# Side-chain swaps in a nanobody against a small secreted fungal protein

The target was a small secreted protein from Dikarya.

Target sequence: MKFSLIAVALAAMATAAPTAKRAVFTDKTFAELSISGGTAGNAEAEALEKLGGLPTDLTTVEQADLDFLDSVNGLANDAEKEAFNTAIEAASGEEADALQRGKIKNKVLKLTATMMKLQIQAAQGEDVAAKMETESKKLQNNISQDEAAAGQPSTDVDFNGSTATA

Starting nanobody, numbered sequentially along the chain: QVQLVESGGGMVQPGGSLRLSCAASGFTFRLFFMSWVRRAPGKGPEWVSVINGLYGGTSYADSVEGRFTISRDNAKNTLYLQMNSLKPEDTALYYCARDGFSPGSPPDYWGQGTQVTVSS

The two are predicted to dock like this:
């Protein structure tokens, strides 16, 4: 690996004319990002659709987009603690089960955003392999739980938050 | 059990093209970085390219950028490398690898490799 040559090239680019590389994501509310309504079984694909549009070249992803992915993690965590867990505690039977399926889809959204950020960081030279291994196992587990519930209704929650405040 | 099986290698003239394939099994393919790594005669391993599983983001070694294209089909658990404008210095044993993509650490699992020979 020739990191010193890459570092020199990046410094030269930092002093050059503006590039076409611009952040892709704009701030979103929980309602805009949530995948928790509808039907269980496709949470990974739904998460990837909500988080689409990043450049194909991993080395060109802007820091603002990584920060957005971080904020999605935070937003989804807050929705879990403040809305999903509360709603599930107040519910019973199928209502609680559908909310639980919505919570699992919310975890898939959170973990997909986290894994996207970590994979981009790794491609940009950061040492995150241990973190990626840990988070990948969590993501696999939640995807499997979602798939096991395929076809069953999942229930979303009202949560007043956004990536701008997460 | 993780298995990676490469195919598609062969002999080709300079300027030619080859497409390598890698069949993956024994793990959730779509969640992992996949890489191509090559080993030229008498040399150590050289990373060639990587593709993430989540959305198909890629990165290339400078020596192959613009000539090689990595791709994957998550539904078929298959990794590809399209090699165009081949040069004699591309002659190597090409490995498919499941990669944690950490500085200084080799990939977790490797295939047996497929030979690419670029010669007149």

All structures and outcomes described here are computed predictions, plausible but untested by experiment.

## 1. R30K/F101W/S102L

In the starting binder, R30 of CDR1 formed salt bridges with target E44 and E147. In CDR3, F101 lay against target A122 and A123, and S102 hydrogen-bonded to target D127. The calculation strongly disfavored this design. No reliable pose emerged, so the responsible swap could not be identified.

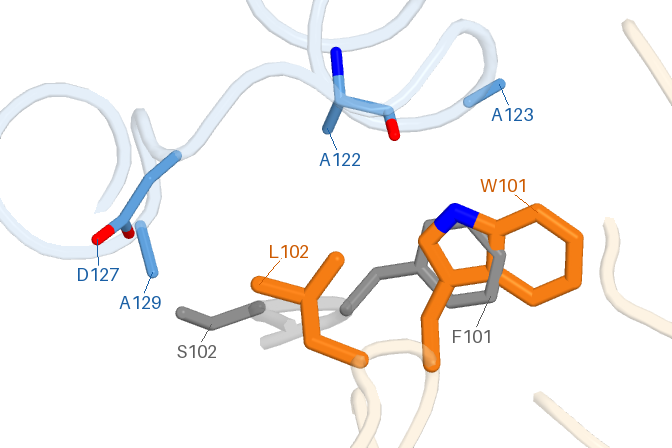
F101W and S102L overlaid on the earlier pose near target A122, A123 and D127, with old side chains gray, new ones orange and target residues blue. Throughout, dashed lines are the polar contacts of just the one model drawn; some don't hold up in repeat predictions, and the text doesn't count them.

## 2. F32Y

Binder F32, in CDR1, had no stable target contact. Tyrosine was predicted to be tolerated, and the incumbent stayed. It merely grazed target E133, apparently adding little.

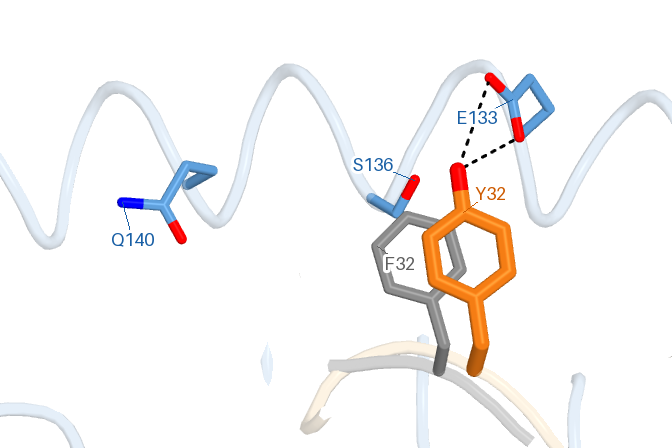
F32Y beside target E133, S136 and Q140.

## 3. F32Q/Y55I/S102L

Binder F32 lacked a steady partner, Y55 in CDR2 rested against target L54, L58 and M116, and S102 bonded to target D127. Together, these swaps were predicted to be severely damaging. The binder could not be placed reliably, leaving no contacts to interpret.

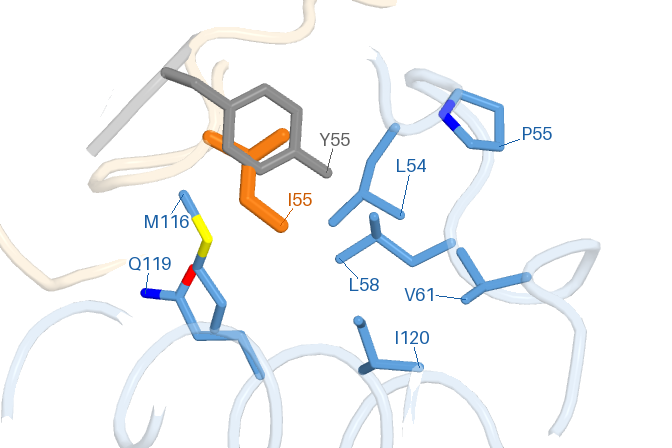
Y55I among target L54, L58 and M116.

## 4. L31D/S59R/G100V

In CDR1, L31 contacted target L139 and Q140. S59 in CDR2 only brushed target T59, as G100 in CDR3 did target A129 and M132. This design was heavily disfavored by the calculation and had no dependable pose. A charge beside a hydrophobic residue may have been costly, but L31D was not tested alone.

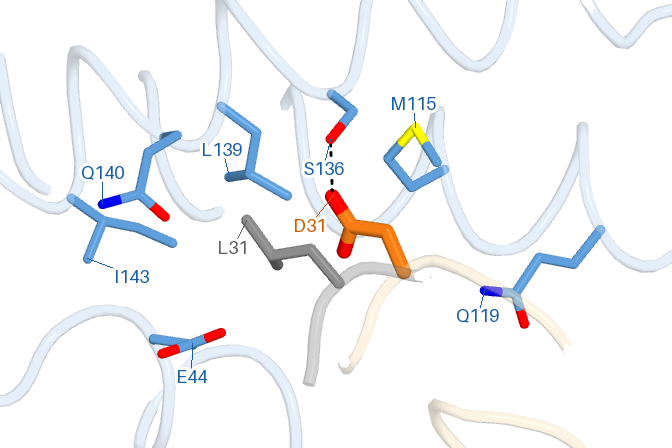
L31D near target E44, L139 and Q140.

## 5. T28L/L31Y/F32Y

Within CDR1, T28 touched target Q140, L31 touched target L139 and Q140, and F32 had no regular partner. The modelled interface improved greatly, and this design became the incumbent.

In a shifted pose, L28 spanned target S136, L139 and Q140. Y31 hydrogen-bonded to target E44 and lay against it, M115 and L139, while Y32 met target M132. The larger side chains probably covered these helices more fully, outweighing losses such as the hydrogen bond from binder N52 to target Q119.

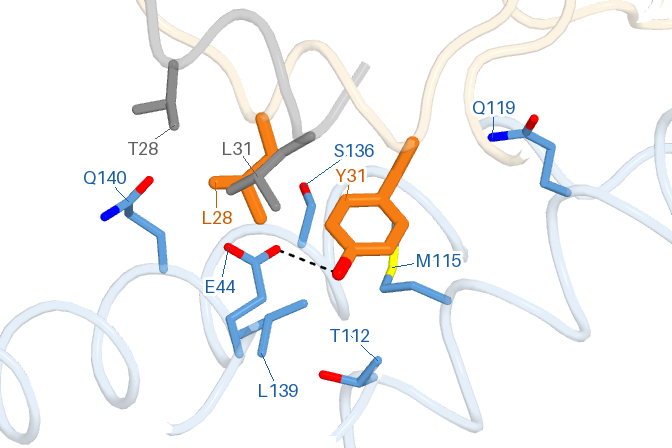
L31Y and T28L with target E44, M115, L139 and Q140.

## 6. N52Y

N52, in CDR2, hydrogen-bonded to the backbone of target T56 and touched target L58. The swap was predicted to be advantageous and was carried forward. Y52 contacted both target L58 and A123, suggesting that a ring bridging two nonpolar residues was worth more than the small amide's bond.

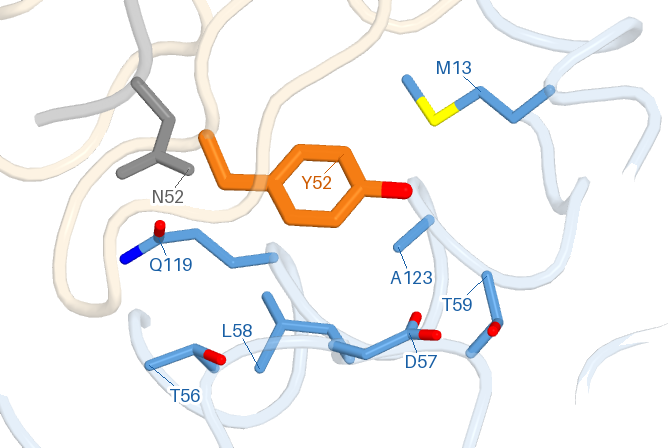
N52Y beside target T56, L58 and A123.

## 7. G53L/F101Y/P107I

G53, in CDR2, made a backbone hydrogen bond to target Q119. F101 now contacted target A122, V128 and M132 and paired with the backbone of target V128 and A129; P107, in CDR3, had no lasting contact. The modelled interface deteriorated sharply.

L53 touched target L58 but lacked the glycine's bond, Y101 lost its backbone bond to target V128, and I107 remained unengaged. Bulk at position 53 may have disturbed CDR2, although the effects were inseparable.

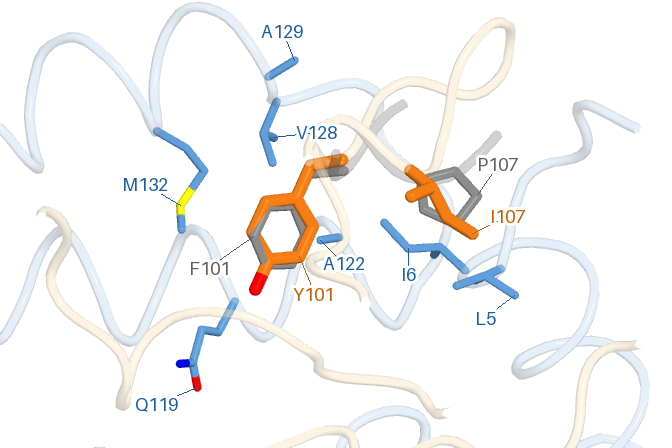
F101Y and P107I with target A122, V128, A129 and M132.

## 8. Y32I/G100Y/S105F

Binder Y32 rested on target M132 and hydrogen-bonded to target S136. In CDR3, G100 skimmed target A129 and S105 had no steady partner. The combination was strongly disfavored by the calculation. Both new rings reached target A129, but the pose moved and I32 disengaged, so the added contacts seemingly failed to repay those lost.

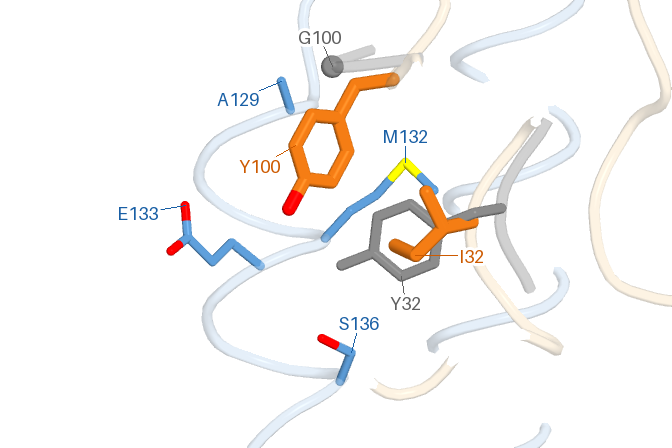
G100Y and Y32I near target A129, M132 and S136.

## 9. D99G

D99, in CDR3, made no persistent target contact. Its replacement was predicted to be highly damaging. Glycine found no partner either, yet the pose shifted and binder F101 lost its hold on target V128. Direct contacts did not explain this; the aspartate may have supported the loop's shape.

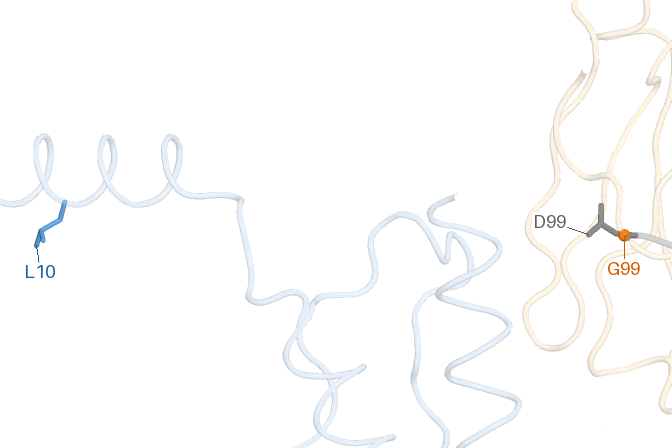
D99G with target L10.

## 10. L54F

Binder L54, in CDR2, lay against target L48 and Q119, with a backbone hydrogen bond to the latter. With phenylalanine, the modelled interface deteriorated. The ring kept both neighbors and added target M116, but the hydrogen bond disappeared, perhaps because the extra bulk displaced the backbone.

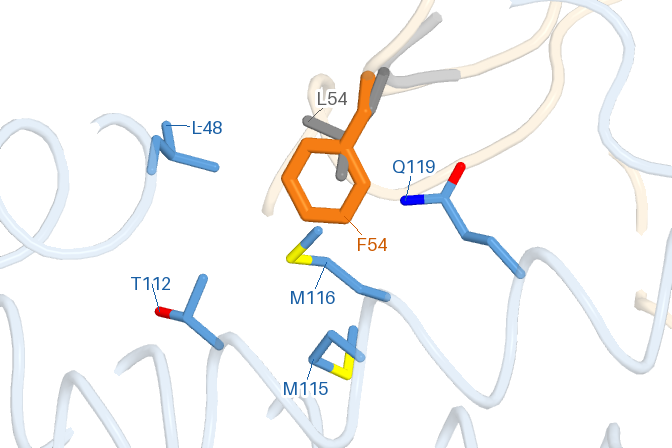
L54F among target L48, M116 and Q119.

## 11. Y55G/D99G/F101Y

Binder Y55 covered target L54, T56, L58 and M116, D99 had no stable partner, and F101 engaged target A122, V128 and M132. The calculation disfavored this design. In an altered pose, G55 and Y101 made only glancing contacts, and binder S102 and P103 left target D127. Reduced packing by both loops was the likely cost.

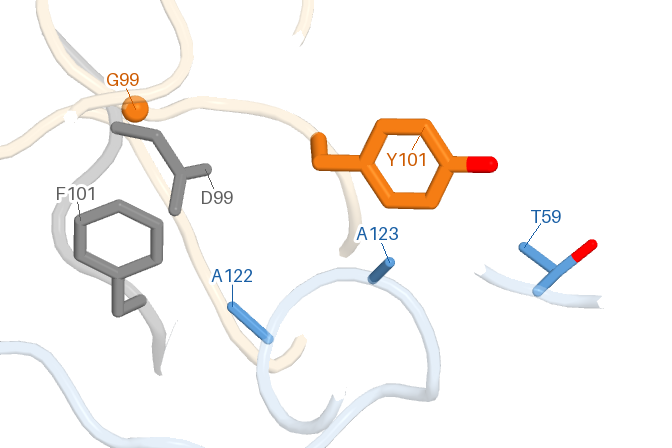
F101Y and D99G near target T59, A122 and A123, with the old binder overlaid on the new pose.

## 12. F33S/L54F/F101Y

F33, in CDR1, contacted target L58, Q119, A122 and A123. Binder L54 adjoined target L48 and Q119, and F101 lay along target A122, V128 and M132. Severe damage was predicted. Y101 preserved its predecessor's contacts, whereas S33 kept none and binder positions 53 and 54 lost their bonds to target Q119. Removing the F33 ring plausibly compounded the cost of L54F.

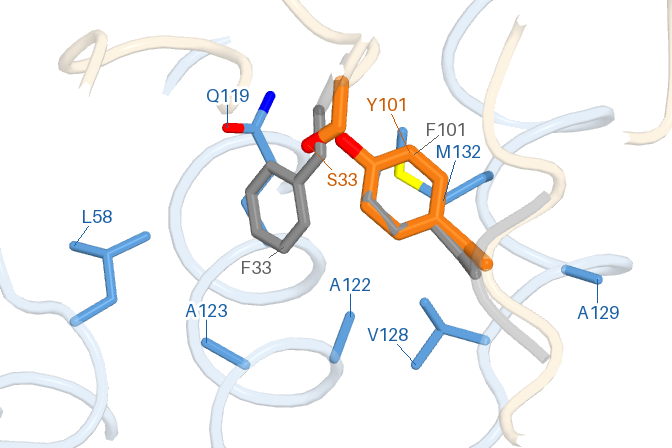
F101Y and F33S with target L58, Q119, A122 and V128.

## 13. G57H

G57, in CDR2, lightly touched target T56. The calculation was essentially indifferent to histidine, and the incumbent was retained. H57 settled against target T56 and D57 while binder Y55 lost target L58, possibly an even trade.

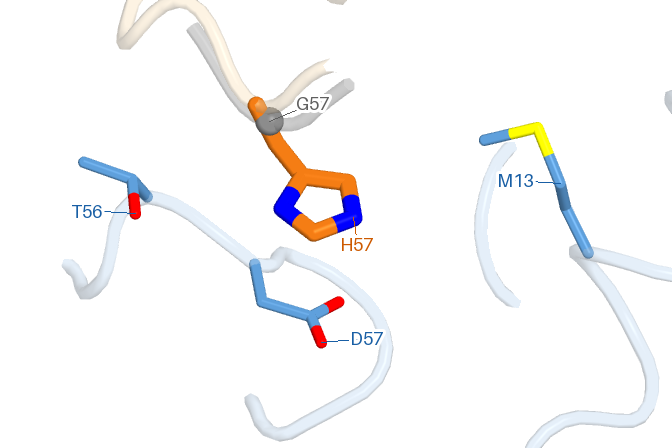
G57H beside target T56 and D57.

## 14. G57N/S59Y/F101Q

Binder G57 grazed target T56, S59 had no consistent contact, and F101 supplied packing and backbone bonds around target V128. The modelled interface deteriorated markedly. N57 made only faint contacts and Y59 reached target A12. Q101 touched target A129 and M132 without the backbone bonds, suggesting, without isolating the cause, that a flexible polar residue suited this site poorly.

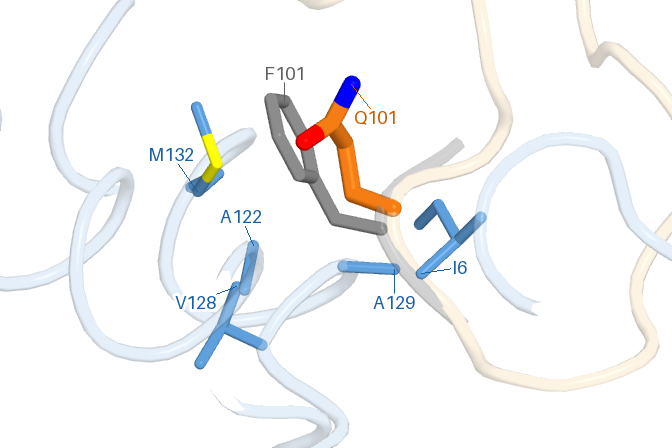
F101Q among target A122, V128, A129 and M132.

## 15. Y31L

Binder Y31 hydrogen-bonded to target E44 and contacted it, M115 and L139. Restoring leucine was predicted to be very damaging. L31 retained the hydrophobic partners and gained a backbone bond to target Q119, but lost target E44; binder L28, R30 and Y32 also shed contacts. Tyrosine therefore mattered individually, probably by reaching the glutamate and positioning CDR1.

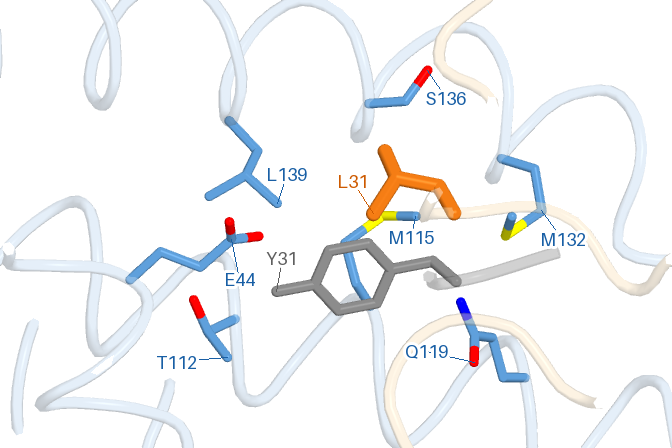
Y31L near target E44, M115 and L139.

## 16. Y55M

Binder Y55 sat against target L54, T56, L58 and M116. Methionine was predicted to be tolerated but did not displace the incumbent. It exchanged target M116 for P55 and kept the other partners, implying that this largely hydrophobic patch did not require a ring.

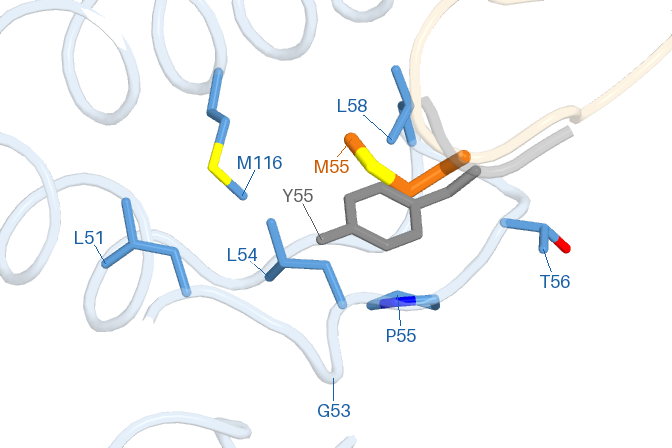
Y55M with target L54, P55, L58 and M116.

## What the predictions favored

The best design overall was design 6, carrying T28L/L31Y/F32Y/N52Y. The calculation strongly favored it over the start, and its interface was confidently modelled.

Final sequence: QVQLVESGGGMVQPGGSLRLSCAASGFLFRYYFMSWVRRAPGKGPEWVSVIYGLYGGTSYADSVEGRFTISRDNAKNTLYLQMNSLKPEDTALYYCARDGFSPGSPPDYWGQGTQVTVSS

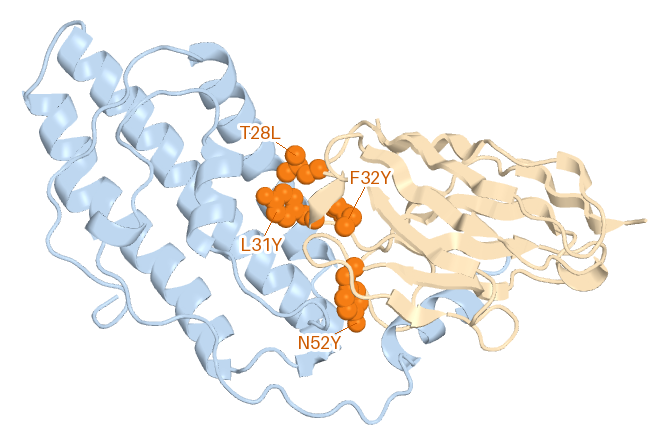
The final complex, with the target pale blue, the binder pale orange and the T28L/L31Y/F32Y/N52Y side chains as orange spheres.

In CDR1, the predictions favored large side chains against the target helices, most clearly Y31, which joined R30 in engaging target E44. L28 and Y32 added packing without a demonstrated individual benefit, and aromatic F33 spanned target L58 to A123. In CDR2, they favored tyrosine at 52, leucine over phenylalanine at 54, and a sizeable hydrophobic group, tyrosine or methionine, at 55, with backbone bonds from G53 and L54 to target Q119 intact. In CDR3, aromatic F101, polar S102 and P103 held the target loop around D127 and V128.

The predictions argued directly against Y31L, L54F and D99G, although D99 had no steady target contact. Combined swaps cautioned, less conclusively, against shrinking binder positions 33 or 55, enlarging G53 or G100, and introducing F101Q or S102L.